The target is a replication protein from Formosa sp. Hel3_A1_48, or possibly one domain of it: MEINKQYASWLNTYKWNYFITLRSNYKYNYMTVRTWMKNLFNKQTSVTRVFFATERDKGDWKSNHTHVLISSKKTITYSELKKTFSCSVGDYQIINDNEGVTKYVTKFMGKNIDYGFKGDF

The starting binder is a nanobody (VHH): EVKLVESGGGLVQPGGSLRLSCAASGSITSLYIMGWYRQTPGKQRDLVADITSKGSTRYGDSVKGRFTISRDNTKNTVYLQMNSLKPEDTAVYYCYGLDDRANLYWGQGTQVTVSS

The two are predicted to dock like this:
């Protein structure tokens, strides 16, 4: 089984509530993303787990996107998430299709993309 | 590099029991999660059970109450006690592990067959 399908299958065994995309006008690395996740847990105490993956655009190495899956015990609004992060928050979605979103976030796994997790797995 | 080695599979009659073991060896990186998935031909792998290094467990709906997962952190080994086995439990059982960097590891699989 392809490595991206292995991760998608694993992530689909968890219930995910929100999907967001984080962007910055500045180049950022894996340490920045982990700081963003730490701040999320500190500021939104209902968050129980996250999985995140950073994509690079092949033609624009300055245009990074970080996809985040969020599990939460309580509703978190787009406005609340925007206040949480120092970067742009886009693509806020309440997840209705757990399998579809876990496949989407993991589609580039195994191609040296940065990824990680935090929280209750 | 982590290596997962399963043992304990085999053929058993309905209502019987088996105990699966999976030992992790290799890298000094400890596994945060260890557990099992199972797969029948033509289907996706399904979660059977997993357990964290702190002892938190999850079970698939079809095995809850019949299967028990446990682990020995000093041996980096996870165990699956399978009781009241049914023909529907027939599958290849894959050990899996996840380290704290989100690296995912799979064993080679062990066949469990429940048949008269």
């Amino acid at each position: 089984m392809e490595i991206n399908k292995q991760y998608a299958s694993w992530l689909n065994t968890y219930k995910w509530n929100y999907f967001i995309t984080l962007r910055s006008n500045y180049k950022y690395n894996y340490m920045t993303v982990r700081t963003w996740m730490k701040n999320l847990f500190n500021k939104q105490t209902s968050v129980t787990r996250v999985f995140f993956a950073t994509e690079r655009d092949k033609g624009d190495w300055k245009s990074n996107h970080t996809h985040v899956l969020i599990s939460s015990k309580k509703t978190i609004t787009y406005s609340e998430l925007k206040k949480t992060f120092s970067c742009s928050v886009g693509d806020y979605q309440i997840i209705n299709d757990n399998e579809g979103v876990t496949k989407y976030v993991t589609k580039f796994m195994g191609k040296n993309i940065d990824y990680g997790f935090k929280g209750d797995f | 590099e982590v290596k997962l080695v399963e043992s304990g599979g085999g053929l058993v009659q309905p209502g019987g029991s088996l105990r699966l073991s999976c030992a992790a060896s290799g890298s000094i990186t400890s596994l945060y999660i260890m557990g099992w998935y199972r797969q029948t031909p033509g289907k996706q792998r399904d979660l059977v059970a997993d357990i964290t290094s702190k002892g938190s467990t999850r079970y698939g709906d079809s095995v809850k109450g019949r299967f028990t997962i446990s682990r020995d952190n000093t041996k980096n080994t996870v165990y699956l006690q399978m009781n009241s086995l049914k023909p529907e439990d027939t599958a290849v059982y894959y050990c899996y592990g996840l380290d704290d960097r989100a690296n995912l590891y799979w064993g080679q699989g062990t066949q469990v067959t429940v048949s008269s």

The site combines a helix carrying target Gln6, Tyr7, Trp10 and Thr13, a strand carrying Tyr115, Gly116 and Phe117, and loop residues including Tyr14 and Phe121. The nanobody's CDR3 lies against both helix and strand, CDR1 meets the phenylalanines, and CDR2 reaches the end of the helix, with framework residues also touching the target. Numbering runs sequentially along each chain and follows no antibody scheme. All structures and binding effects here are computed, and only experiments could confirm them.

Each candidate is made from the parent sequence, meaning the best design so far, and is compared with it. The first carries Leu104Ala in CDR3, where the leucine rests against target Gln6 and Tyr7 and its backbone hydrogen-bonds to Tyr7. Predicted binding is far weaker. The candidate cannot be placed reliably on the target. Alanine could make the same backbone bond, so the likely loss is the nonpolar bulk that covers the helix.

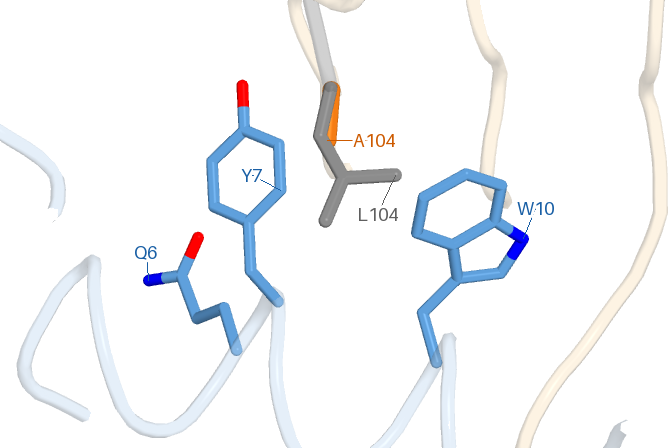
Leu104Ala is overlaid on the parent's pose, with the old side chain gray, the new one orange, and target Gln6, Tyr7 and Trp10 blue. Dashes in these pictures mark polar contacts in a single prediction; the text counts only contacts that most of the models share.

Thr52Phe puts an aromatic ring at a CDR2 position that only grazes target Phe121. This candidate ranks far worse. No dependable binding arrangement emerges, so the cause is uncertain, but the ring may need more room than the threonine leaves.

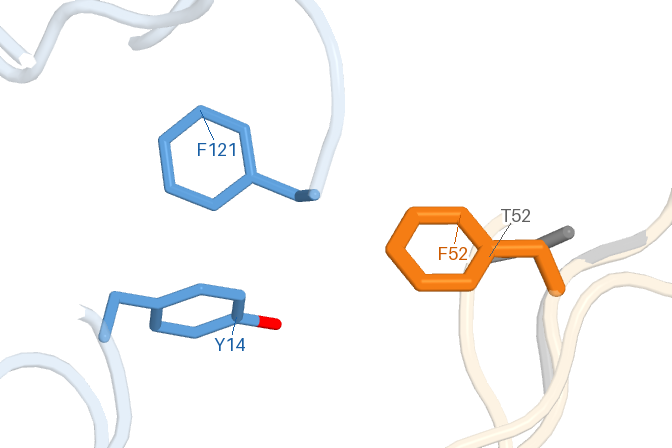
Thr52Phe is laid onto the parent's pose near target Tyr14 and Phe121.

The next candidate combines Arg58Ser and Asp100Gln. In CDR2, Arg58 hydrogen-bonds to target Thr13 and Tyr14, as well as to the Thr13 backbone, and lies against Tyr14. In CDR3, Asp100 just brushes target Phe117. The pair is predicted to be strongly deleterious, and the complex becomes uncertain. Serine is probably too short to replace arginine's bonds, although the two mutations cannot be judged separately.

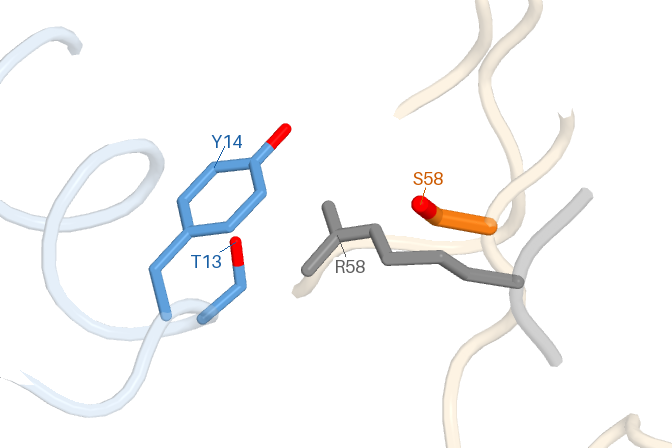
Arg58Ser is shown with target Thr13 and Tyr14.

Arg58Tyr and Leu98Tyr replace that same arginine and a CDR3 leucine that contacts target Trp10 and Phe117. The result is a much poorer predicted binder, with no trustworthy placement. A rigid tyrosine may fail to reproduce arginine's hydrogen bonds at 58, may crowd the target's rings at 98, or both.

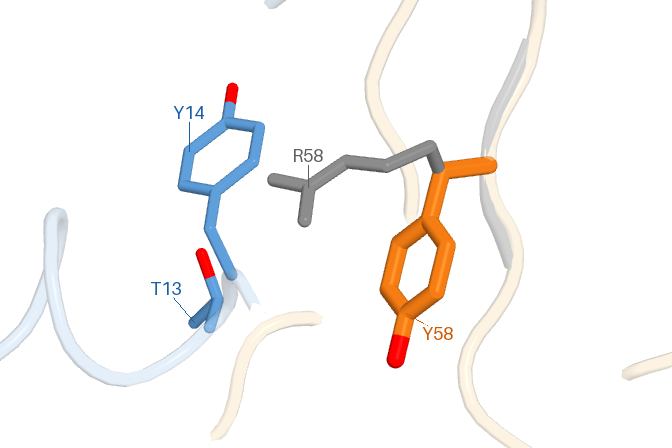
Arg58Tyr is overlaid on the parent's pose beside target Thr13 and Tyr14.

Ala102Phe enlarges a CDR3 residue that sits against target Tyr115 and Phe117 while its backbone hydrogen-bonds to Tyr7. The candidate is predicted to bind far worse. The backbone bond and the Phe117 contact survive, but the contact with Tyr115 is lost. Alanine's small size probably lets the loop approach the strand in a way that a ring prevents.

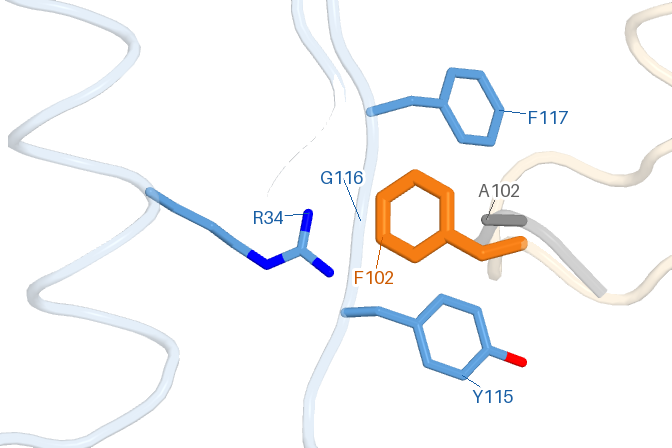
Ala102Phe appears with target Arg34, Tyr115, Gly116 and Phe117.

Thr29Val and Asn103Arg come together. In CDR1, Thr29 has no lasting contact with the target, and in CDR3, Asn103 lightly touches target Tyr7 and Tyr115. This candidate ranks better, and both mutations enter the parent sequence. Val29 still makes no regular contact and Arg103 only skims the same tyrosines, so the contacts do not explain the gain or reveal which mutation supplies it.

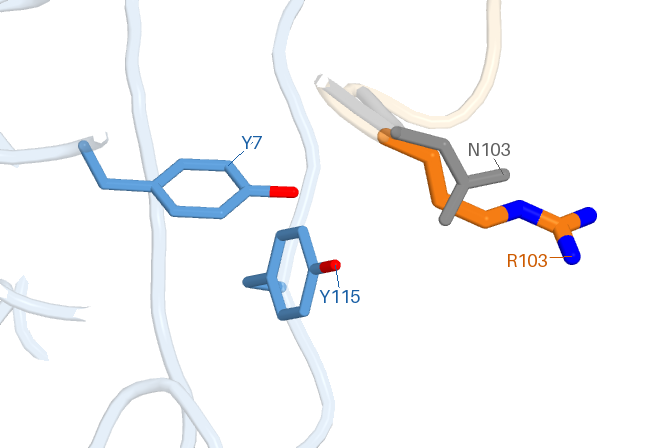
Asn103Arg is shown beside target Tyr7 and Tyr115.

On this new parent, Leu98Trp places the largest side chain where leucine meets target Trp10 and Phe117. Predicted binding is much weaker, and the nanobody has no convincing position on the target. With nothing else changed, crowding at 98 is the likely reason. An aromatic patch does not necessarily have space for another ring.

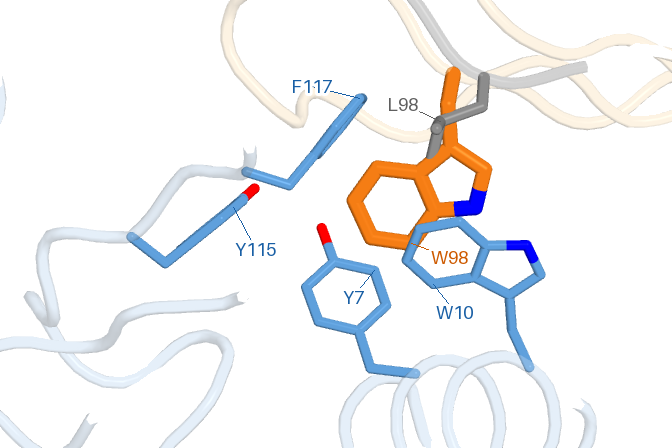
Leu98Trp is drawn among target Tyr7, Trp10, Tyr115 and Phe117.

Ser56Arg lengthens a CDR2 residue that makes no consistent target contact. The mutation is predicted to be neutral and is not kept. The arginine hydrogen-bonds to the backbone of target Phe121, but it also approaches target Arg49. Repulsion between the positive charges may cancel the value of the new bond.

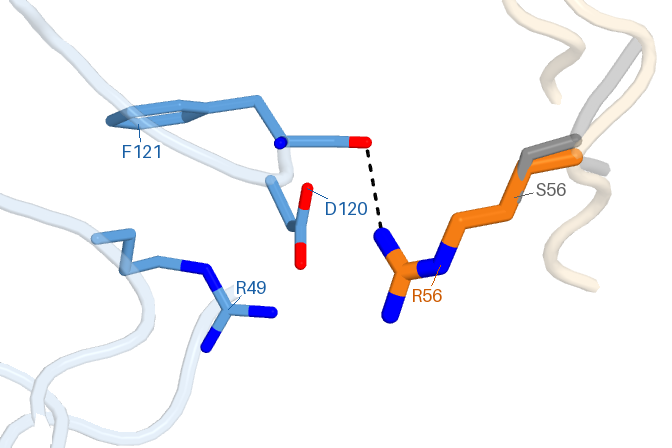
Ser56Arg is shown with target Arg49, Asp120 and Phe121.

Arg58Thr and Leu98Ile alter the arginine bonded to target Thr13 and Tyr14 and the leucine lying against target Trp10 and Phe117. The candidate ranks far worse. Its binding geometry is unresolved. Threonine lacks arginine's reach and charge, which could account for the drop, and the effect of isoleucine alone remains unknown.

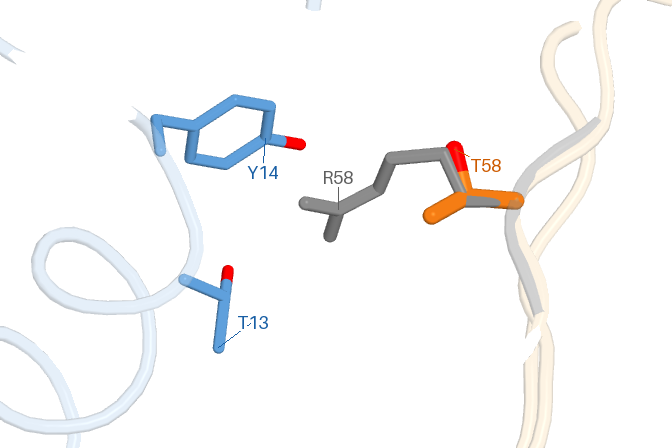
Arg58Thr is laid onto the parent's pose next to target Thr13 and Tyr14.

Tyr96Leu and Leu98Lys change two CDR3 residues that contact target Trp10, with Leu98 also touching target Phe117. Together they are predicted to be highly deleterious. Both new side chains keep those partners, and binder Tyr37 gains a hydrogen bond to target Thr13. However, binder Tyr32 loses the contact it makes with target Phe121 in the parent, and binder Leu104 loses target Gln6. One plausible cost is holding lysine's charge in a largely nonpolar patch, away from water.

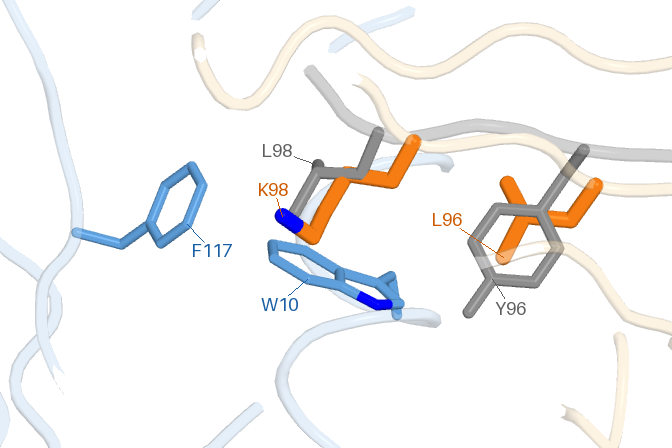
Leu98Lys and Tyr96Leu are shown with target Trp10 and Phe117.

Arg58Met is paired with Arg101Val. The first replaces the binder's link to target Thr13 and Tyr14, and the second a CDR3 residue at the fringe of target Tyr115 and Phe117. This is a far poorer predicted binder, for which no reliable complex is found. Methionine is long but cannot donate side-chain hydrogen bonds, which suggests that length alone is insufficient at 58, though the change at 101 may contribute.

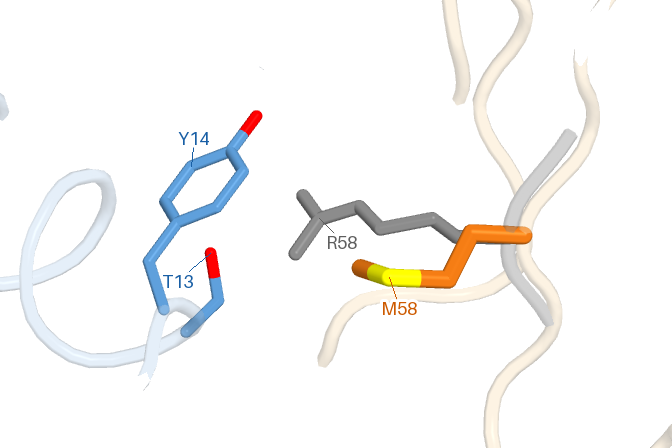
Arg58Met is overlaid on the parent's pose with target Thr13 and Tyr14.

Asp99Thr removes a negative charge from a CDR3 position in marginal contact with target Phe117. Predicted binding is about the same, so the parent stays. Threonine touches Phe117 just as lightly. Contacts between binder Tyr32 and target Phe121, and between binder Leu104 and target Trp10, drop away at little apparent cost.

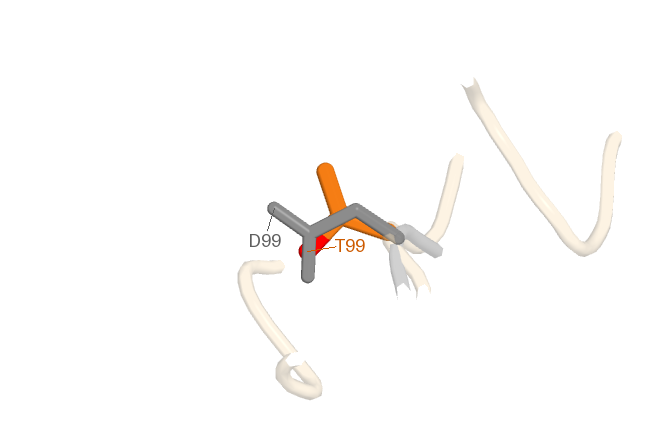
Asp99Thr is shown with no target residue near enough to be drawn.

Tyr32Phe takes the hydroxyl from a CDR1 ring that leans on target Phe117 and Phe121. It comes with Ala102Leu, at the alanine that meets target Tyr7, Tyr115 and Phe117. The candidate is predicted to bind much worse and has no well-defined placement. Given the result with phenylalanine at 102, excess bulk there is a reasonable suspect, but the missing hydroxyl cannot be ruled out.

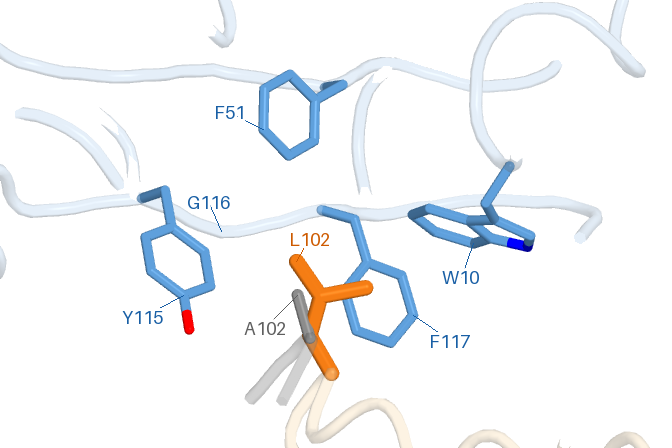
Ala102Leu appears with target Trp10, Phe51, Tyr115, Gly116 and Phe117.

Leu98Val shortens the side chain facing target Trp10 and Phe117. This candidate is a better predicted binder and becomes the parent sequence. Valine retains both contacts, and in this design binder Ala102 also lies against target Gly116. A compact nonpolar residue may fill the space with less strain and let the loop settle against the strand.

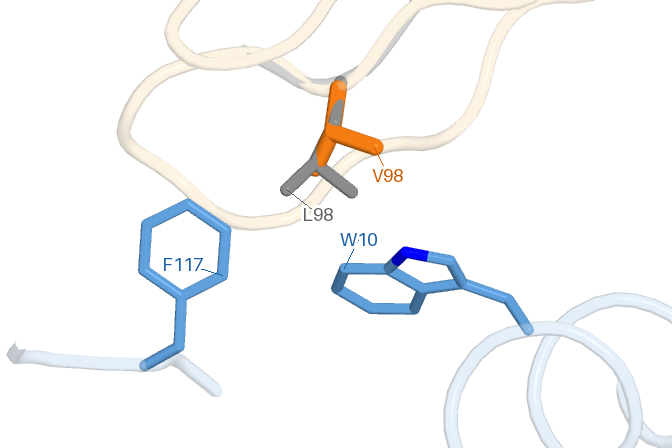
Leu98Val is shown with target Trp10 and Phe117.

Tyr96Gln and Asp100Ser replace the ring that rests on target Trp10 and the aspartate that grazes target Phe117. The candidate ranks about level with the parent and is not carried forward. Gln96 makes only slight contact with Trp10, and Ser100 remains peripheral. The ring at 96 therefore seems dispensable, unless the serine compensates for its loss.

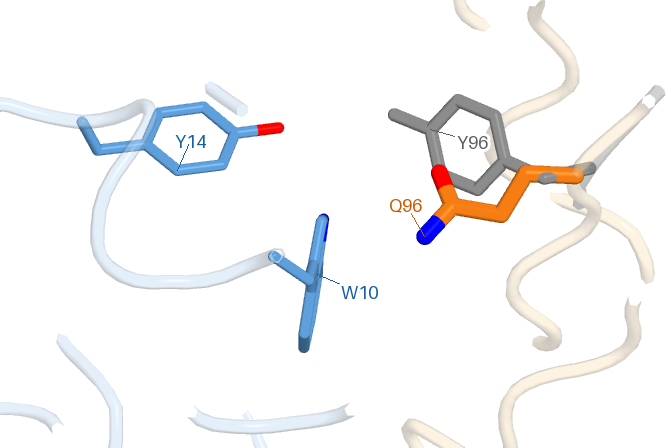
Tyr96Gln is drawn near target Trp10 and Tyr14.

Tyr32Lys and Ala102Ser both affect neighbors of target Phe117. The alanine also touches target Tyr115 and Gly116 and bonds through its backbone to Tyr7. Predicted binding is far weaker. Lys32 hardly reaches Phe117, and Ser102 loses Gly116 while keeping its other partners. Binder Arg45 and Trp106 pick up contacts with target Met1 and Gln6, respectively. These apparently cannot make up for polar groups replacing close nonpolar contact along the strand, though either mutation could dominate.

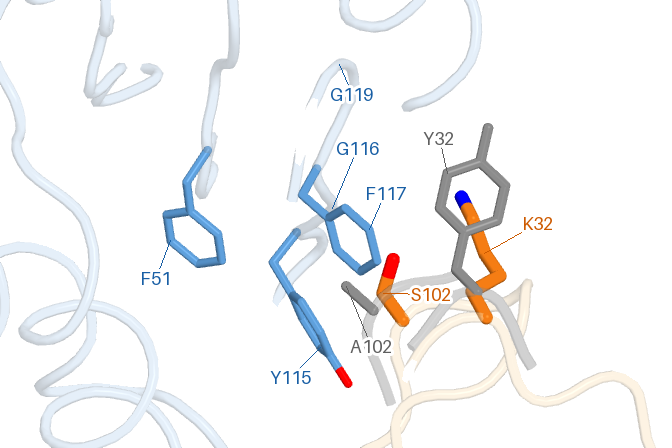
Ala102Ser and Tyr32Lys are shown with target Phe51, Tyr115, Gly116, Phe117 and Gly119.

Arg101Lys and Leu104Asp are tested together. In the current parent, Arg101 only brushes target Tyr115, whereas Leu104 covers target Gln6, Tyr7 and Trp10 and keeps its backbone bond to Tyr7. The pair ranks far worse, leaving the binding mode uncertain. Since the swap at 101 is conservative, the likelier cause is a short, charged aspartate facing the helix's aromatic rings.

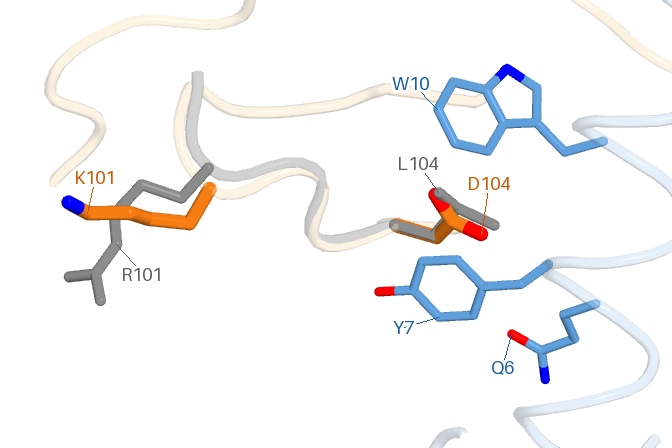
Leu104Asp and Arg101Lys are laid onto the parent's pose with target Gln6, Tyr7 and Trp10.

Leu104Asn offers the same helix patch an uncharged, polar side chain of roughly leucine's shape. The mutation is predicted to be severely deleterious. Again the nanobody cannot be positioned with confidence. Taken with the alanine and aspartate results, this suggests that position 104 needs both size and nonpolar character.

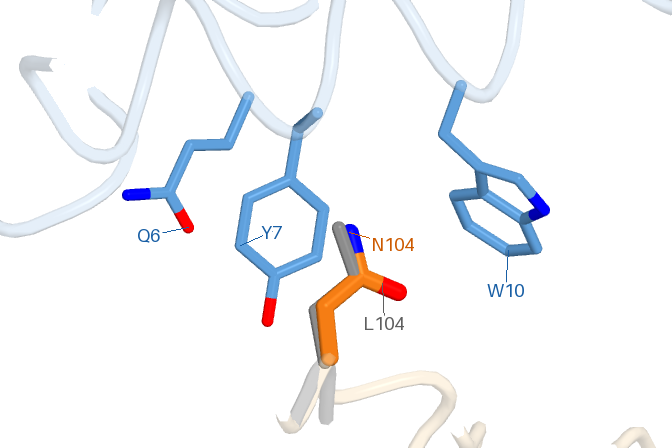
Leu104Asn is overlaid on the parent's pose beside target Gln6, Tyr7 and Trp10.

Tyr96Trp enlarges the ring that contacts target Trp10. The candidate is predicted to bind worse. Tryptophan still meets Trp10, but binder Ala102 loses its contact with target Gly116, so the larger ring may nudge CDR3 out of its close fit.

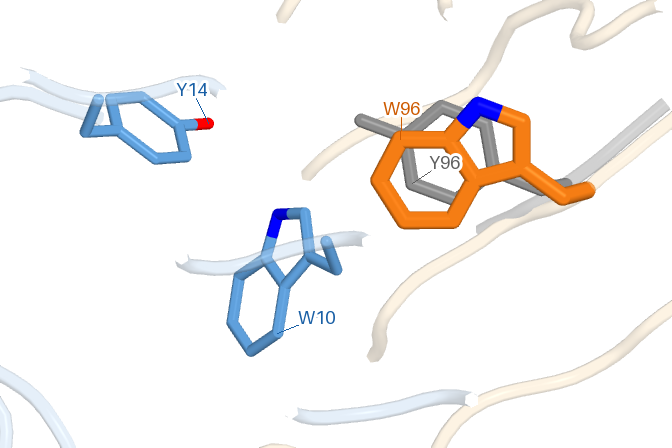
Tyr96Trp is shown near target Trp10 and Tyr14.

The best design overall carries Thr29Val, Leu98Val and Asn103Arg. It ranks far better than the starting nanobody, and its interface is predicted with confidence.

Its sequence is: EVKLVESGGGLVQPGGSLRLSCAASGSIVSLYIMGWYRQTPGKQRDLVADITSKGSTRYGDSVKGRFTISRDNTKNTVYLQMNSLKPEDTAVYYCYGVDDRARLYWGQGTQVTVSS

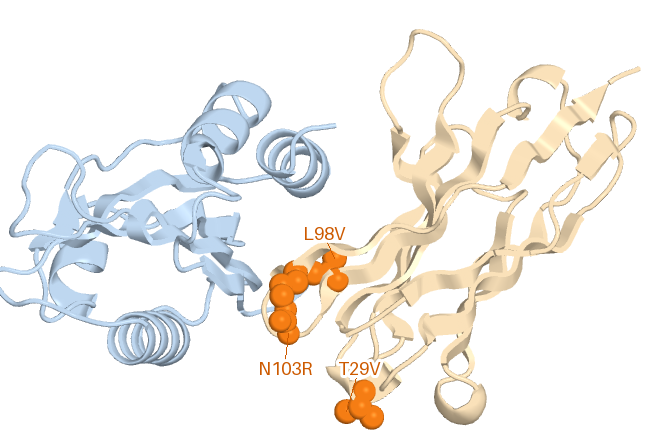
The whole final complex shows the target in pale blue and the binder in pale orange, with the side chains changed by Thr29Val, Leu98Val and Asn103Arg as orange spheres.

Against this target, the predictions favor a CDR3 whose nonpolar side chains are closely sized to the aromatic surface. That means leucine at 104 against target Gln6, Tyr7 and Trp10, a compact valine at 98 against Trp10 and Phe117, and a small alanine at 102 against the Tyr115 to Phe117 strand. The backbones of binder residues 102 and 104 hydrogen-bond to target Tyr7.

Around this core, the predictions favor keeping binder Arg58 for its hydrogen bonds to target Thr13 and Tyr14, and binder Tyr32 against target Phe117, although neither is ever changed alone. Val29 and Arg103 are favored as a pair, for reasons the contacts leave open. Binder Ile33, Leu47 and Trp106 also meet the target but are untested, while positions 56, 96, 99 and 100 accept certain polar replacements without a predicted gain.

The predictions argue against large rings at binder positions 52, 98 and 102, tryptophan at 96, and small or polar residues at 104. With less certainty, they also discourage lysine at 32 or 98 and replacing the arginine at 58.